Researcher: A helical leucine, with prolines nearby, marks this site on the target, a NUDIX hydrolase from Actinomycetospora. The binder is a 64-residue minibinder.

The target sequence is MSRENHLVLAVVTAPPGVLLLHRPGETPPAVLPGGRPEPRESPGATAERGCLEETRVRIRAGRQLGRSVVDGIATTYVAARPVSEPSPDEVAVSLQVAWYRLEQVDLVLPELWAPVREHLEKALRAM

The starting design is SPDEEVEFYGHILANAIREFLAYKAKYDAGDKTEFIKNKVKTYAKVVIKAGEAFLKAIEEALAQ

Predicted complex (target, then binder):
Amino acid sequence: MSRENHLVLAVVTAPPGVLLLHRPGETPPAVLPGGRPEPRESPGATAERGCLEETRVRIRAGRQLGRSVVDGIATTYVAARPVSEPSPDEVAVSLQVAWYRLEQVDLVLPELWAPVREHLEKALRAM
Amino acid sequence: SPDEEVEFYGHILANAIREFLAYKAKYDAGDKTEFIKNKVKTYAKVVIKAGEAFLKAIEEALAQ
């Protein structure tokens, strides 16, 4: 699988919700942070680097949730937690980055791959 | 804030309506595949749910 056609997305959960990038006027109107792997970069390392670059939130990658094909691009989803956990009230991170509650995720990512959504249900309930 | 939530859900509602109309137009033009039918249903449901959240946000903003 070529580097050009491989994406890693970080599924980052914390007490206030799921970490997403807001994309006003676009579809979907929010997206998971991530990036393309660099040479010899593991999916976990890609998720950590991409999330830091896009959101400034440092994360610790956990298990891979799975792989899917999104718009012809092989996509790996990596579960993660922020290194410094926000309180439940700390929703906004920046103008473009926030923690979304699961019901908001259903509105902004209505086609989120079902295994990832199932993970979100379990992870957020445990918090 | 209530005003920020009104804007947020307003944008989400507007996006859902645009997606719904785009897929409905494909359906009306003859694309009766399950893929298109499912898209129409998905975005119709998002329109309803985003609209409910939008109205709630407006009610909270006006109650200030």

How do they meet?

Modeller: Every structure and binding outcome here is computed rather than measured. Binder Y9 and I12 on helix 1 and V46 on helix 2 surround that leucine, target L107. Helix 1 also reaches target T27, P29 and Y100, while helix 2 covers target P110 and E111.

Researcher: Suppose someone swaps K39R+V46E into the binder. Is that an upgrade?

Modeller: No, a large predicted downgrade. K39 forms a salt bridge with target E111, and V46 rests against target L107 and P110. The variant has no reliable pose. A charge on that nonpolar patch is a plausible cause, but neither substitution is isolated.

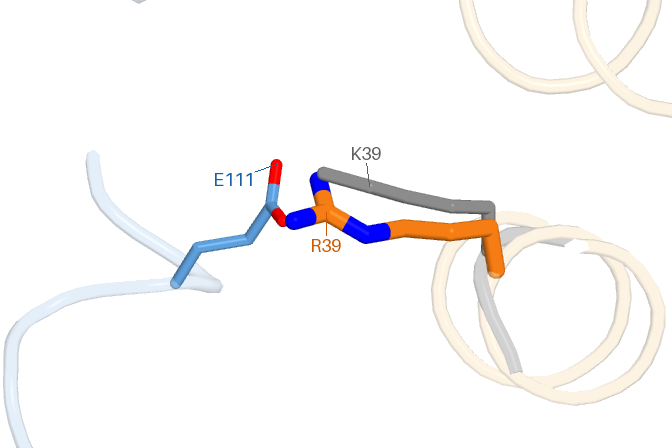
K39R overlaid on the earlier pose near target E111, with the old side chain gray, the new one orange and the target blue. Here and below, any dashes link polar atoms that lie close in one sampled model; the text follows the consensus of the predictions, so the two can differ.

Researcher: Is V46M better, worse or the same?

Modeller: Far worse, as modelled. The binder no longer docks convincingly. Methionine is still hydrophobic, so valine's compact, branched shape may matter against target L107 and P110.

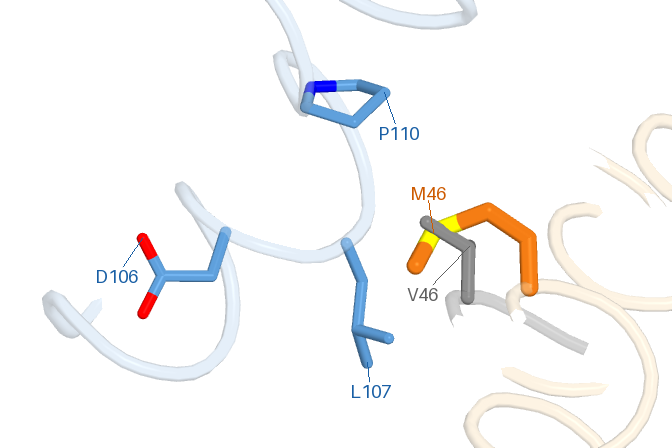
V46M beside target D106, L107 and P110.

Researcher: Does Y9R bind more tightly than the running best?

Modeller: No, it is predicted to bind much less tightly. Y9 hydrogen-bonds to target Q104 and leans on L107, whereas the variant's placement is uncertain. Arginine can donate hydrogen bonds but probably cannot replace the ring's packing.

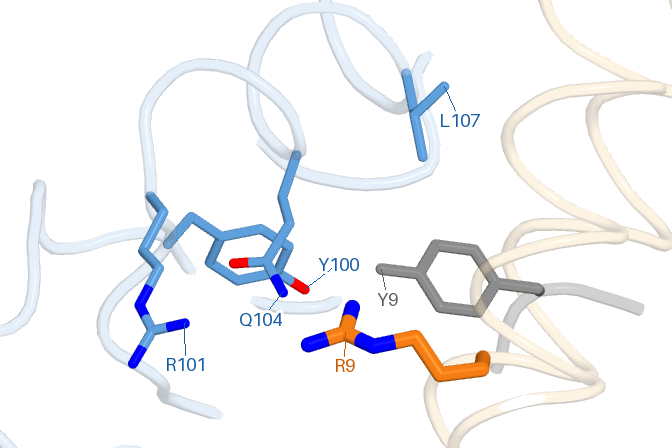
Y9R near target Y100, R101, Q104 and L107.

Researcher: Would you keep or drop E19S+K39N+K49Y+A50M?

Modeller: Drop it; predicted binding suffers badly. It shortens E19, which hydrogen-bonds to target T27, removes the charge paired with target E111, and puts bulk at two helix 2 positions grazing target L107. With no dependable pose, the blame cannot be divided.

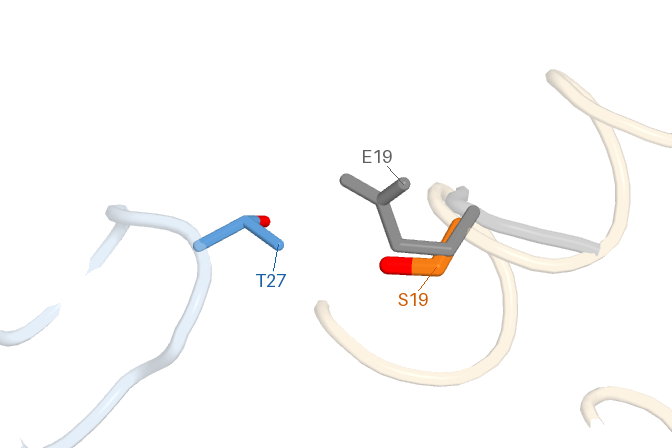
E19S overlaid on the earlier pose beside target T27.

Researcher: What does N15H+Y43T do to complex formation?

Modeller: It is predicted to disfavour it strongly. N15 hydrogen-bonds to target T27, while Y43 covers target P110 and E111 and hydrogen-bonds to the latter. No clear binding mode remains. Threonine may be too short to replace tyrosine, though either substitution could contribute.

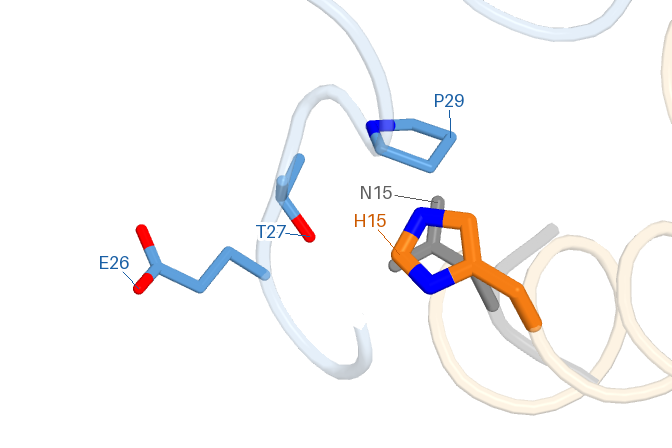
N15H near target E26, T27 and P29.

Researcher: Should I expect V46A to boost binding?

Modeller: No, expect a steep decline. The model cannot settle on a pose, and alanine probably underfills the space against target L107 and P110. The starting design remains the running best.

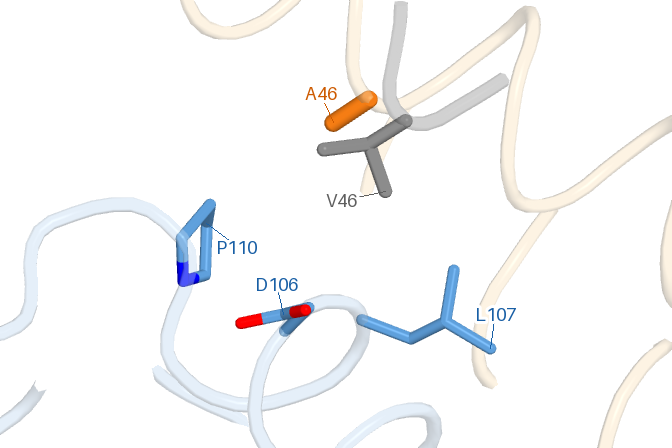
V46A beside target D106, L107 and P110.

Researcher: Would H11E be an upgrade?

Modeller: Yes, a predicted upgrade, and it becomes the running best. H11, on helix 1, has no stable partner. Glutamate hydrogen-bonds to target H22 and the backbone of G25, and lies against P24. Its carboxylate is a good acceptor, which seems to suit this loop's donors.

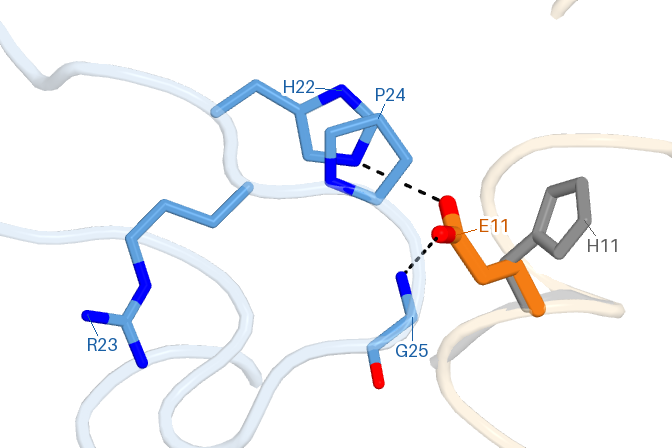
H11E with target H22, R23, P24 and G25.

Researcher: How does N15H+E19M+L21N+A53E compare with that running best?

Modeller: Better in the prediction, so all four carry forward. H15 keeps asparagine's hydrogen bond to target T27 and its contact with P29, and adds packing against T27. M19 gives up a hydrogen bond but still rests on T27. Binder N21 has no lasting contact, and E53 only brushes target L107.

Closer packing on the loop may explain the gain, though no substitution is isolated. Since N15H is tolerated here, Y43T looks the likelier culprit earlier.

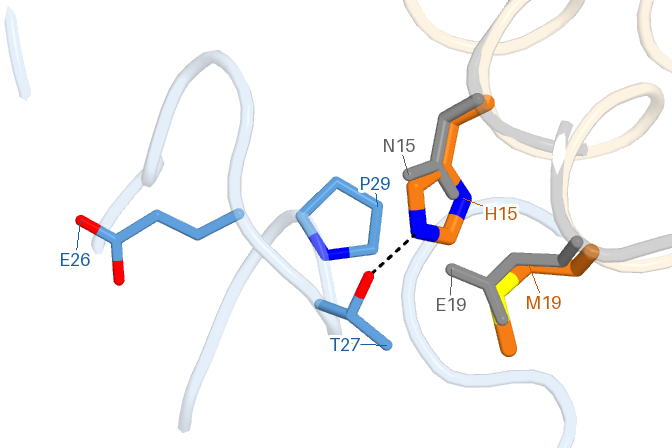
N15H+E19M near target E26, T27 and P29.

Researcher: Does H15V+T42V+Y43E+E53F bind more tightly?

Modeller: No, far less tightly by prediction. V15 touches target G25 instead of T27 and P29, E43 loses tyrosine's hold on target P110 and E111, and binder I12 leaves target L107. Packing from V42 on target P110 and E111, and from F53 on target E103 and L107, does not compensate. Target E111 may also repel the new glutamate.

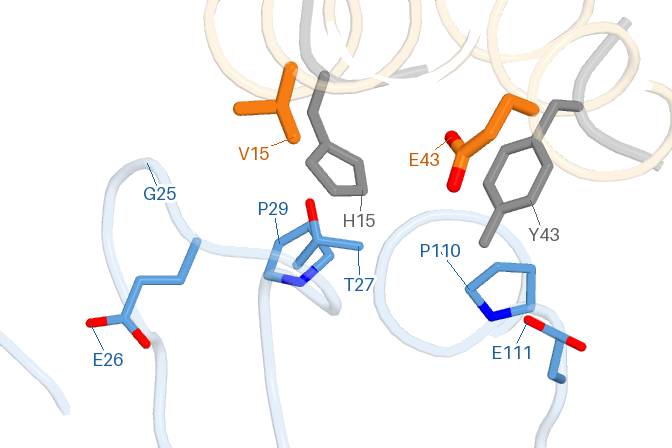
H15V+Y43E with target G25, T27, P29, P110 and E111.

Researcher: Keep or drop L13H+F35E?

Modeller: Keep it; predicted binding improves, making this the running best. Neither position, one on each helix, steadily touches the target before or after. Elsewhere, binder F8 gains contact with target V108, and K39 stops packing against target E111 while keeping its salt bridge. These shifts do not clearly explain the gain.

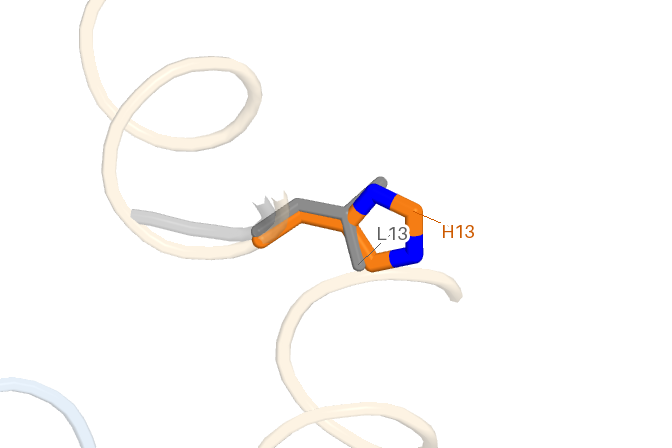
L13H, with no target residue close enough to draw.

Researcher: What is the forecast for the complex with Y9E+K49M?

Modeller: Its formation is predicted to be heavily disfavoured. E9 merely skims target Q104, losing the hydrogen bond and the L107 contact, and binder F8 slips off target V108. M49 meets target L107 as lysine does. Together with Y9R, this suggests the tyrosine is the costly loss.

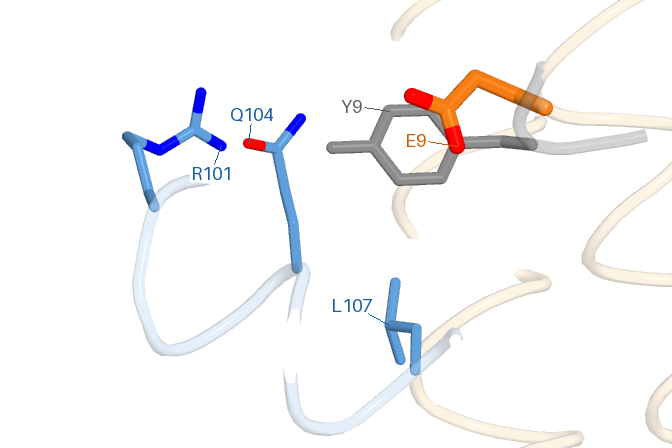
Y9E near target R101, Q104 and L107.

Researcher: Should I expect a boost from E11H+H15W+M19K+V40I?

Modeller: No, expect a decline. H11 loses both of glutamate's hydrogen bonds and only grazes target G25 and P29. W15 keeps the bond to target T27 and spreads across T27, P28, P29 and P110. K19 still touches target T27, and position 40 stays out of contact. The extra surface apparently cannot repay the lost polar contacts.

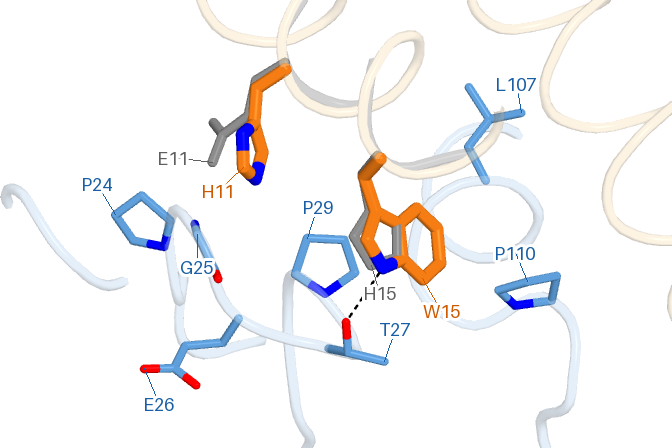
E11H+H15W with target P24, G25, T27, P29 and P110.

Researcher: Suppose V46W goes in. Is that an upgrade?

Modeller: No, a severe predicted downgrade. Valine's fit against target L107 and P110 gives way to an uncertain pose, probably because the indole is too large. With alanine and methionine also faring poorly, the tolerance for shape looks narrow.

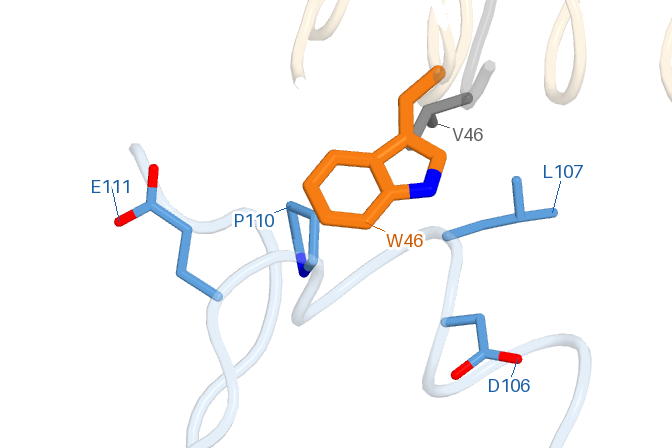
V46W beside target D106, L107, P110 and E111.

Researcher: Is A50K better, worse or the same?

Modeller: Much worse, as computed. A50 on helix 2 just reaches target L107, and with lysine no trustworthy complex emerges. A light contact may still leave too little room for a long, charged side chain.

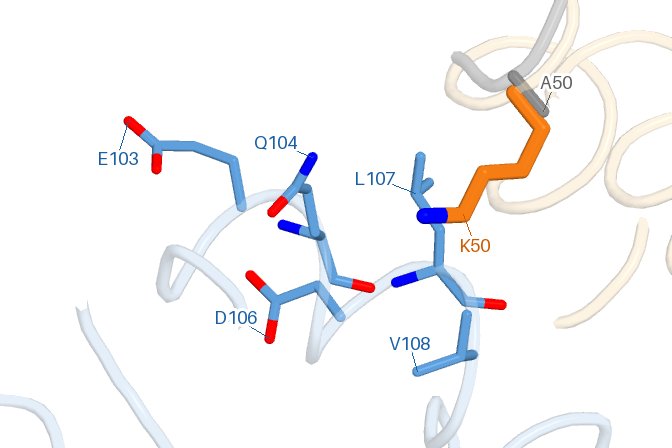
A50K overlaid on the earlier pose near target E103, Q104, D106 and L107.

Researcher: Does H15N+I36M+E53S+L55K tighten binding?

Modeller: No, it is predicted to loosen it. N15 keeps the hydrogen bond to target T27 but lacks histidine's P29 contact. On helix 2, positions 36 and 55 stay clear of the target. Target L107 gains packing from binder A50 and a faint touch from S53, but loses K49. The missing ring may matter, though its effect is not isolated.

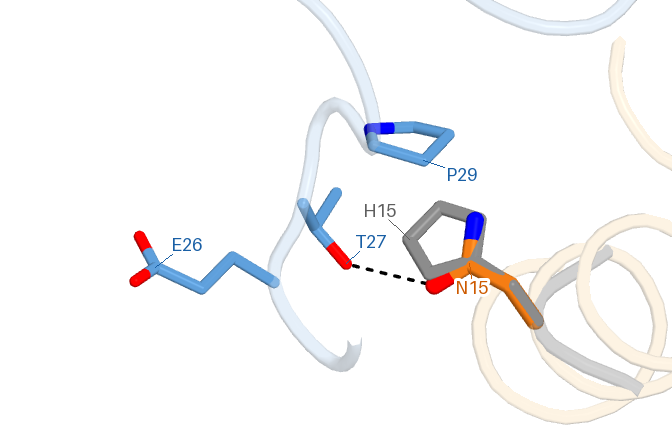
H15N near target E26, T27 and P29.

Researcher: Would you keep F8N+I12F+H15L+Y43H?

Modeller: Drop it; modelled binding suffers greatly. In the running best, F8 lies against target Y100 and V108, and I12 nestles among target P29, L107 and V108. H15 and Y43 each supply packing and a hydrogen bond. Changing all four leaves no credible pose and no single culprit.

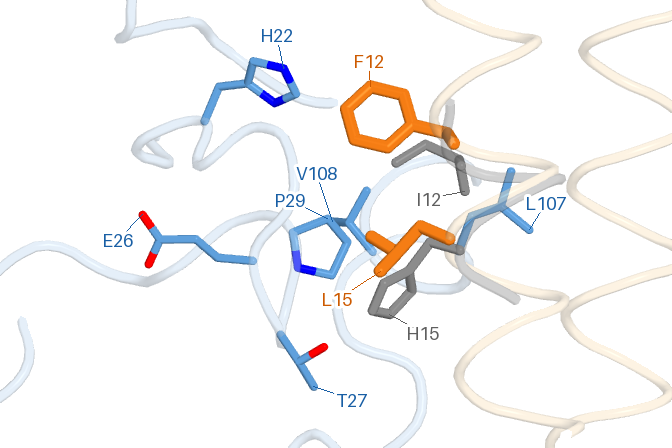
I12F+H15L overlaid on the earlier pose near target H22, T27, P29, L107 and V108.

Researcher: How does F8A+I12K+V46L+A50S affect complex formation?

Modeller: It is predicted to be sharply disfavoured. The variant cannot be placed reliably. It removes the ring against target Y100, puts a charge in isoleucine's nonpolar niche and enlarges the sensitive position 46, any of which could hurt.

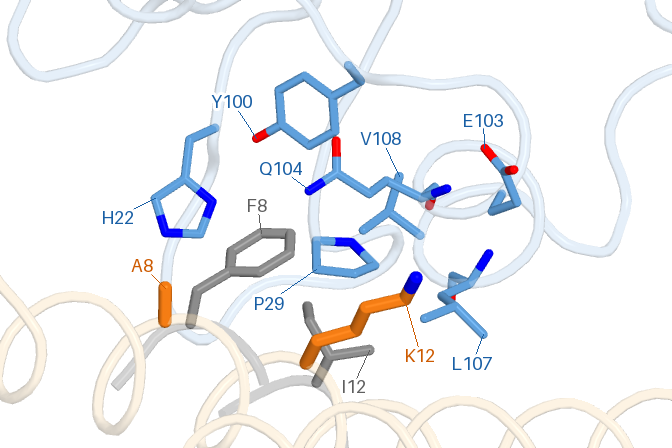
F8A+I12K overlaid on the earlier pose near target P29, Y100, L107 and V108.

Researcher: Should I expect I12Y+T42L to boost binding?

Modeller: No, expect a large decline. Y12 gains a hydrogen bond and packing with target H22 and keeps P29 and V108, but loses L107. Binder F8 trades target V108 for Q104, and binder Y9 loses its bond to Q104. L42 retains threonine's contact with target P110, and K39 regains packing on target E111. The larger ring plausibly displaces its helix 1 neighbours.

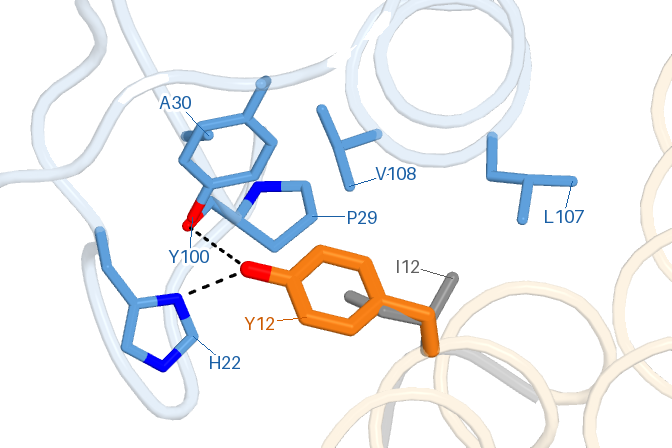
I12Y among target H22, P29, Y100, L107 and V108.

Researcher: Which design is best overall?

Modeller: The one carrying H11E+L13H+N15H+E19M+L21N+F35E+A53E. It is predicted to bind far better than the start, with a confidently modelled interface.

Its sequence is SPDEEVEFYGEIHAHAIRMFNAYKAKYDAGDKTEEIKNKVKTYAKVVIKAGEEFLKAIEEALAQ

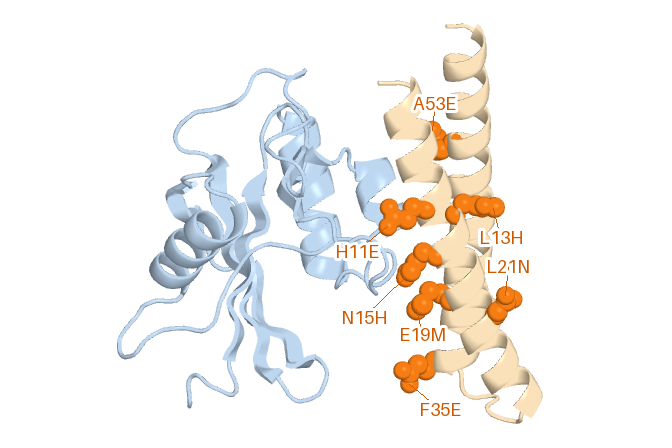
The final complex, with the target pale blue, the binder pale orange and side chains that differ from the start as orange spheres.

Researcher: What does this target want from a binder?

Modeller: The predictions favour a closely fitted nonpolar centre, with binder I12 among target P29, L107 and V108, binder V46 against target L107 and P110, and a small A50 alongside. Aromatics flank it: F8 on target Y100 and V108, and Y9 and Y43, which combine ring packing with hydrogen bonds to target Q104 and E111 respectively.

Along the target's loop, they favour glutamate at binder position 11 to bond with H22 and G25, and histidine at 15 with methionine at 19 to cover T27, although those two gain only as part of a group. On helix 2, K39 pairs with target E111, T42 meets target P110 and K49 lies on target L107.

They argue against resizing V46, putting charges in the centre, placing a large ring at position 12, replacing either interface tyrosine, or trading the hydrogen bonds of E11 for bulk elsewhere.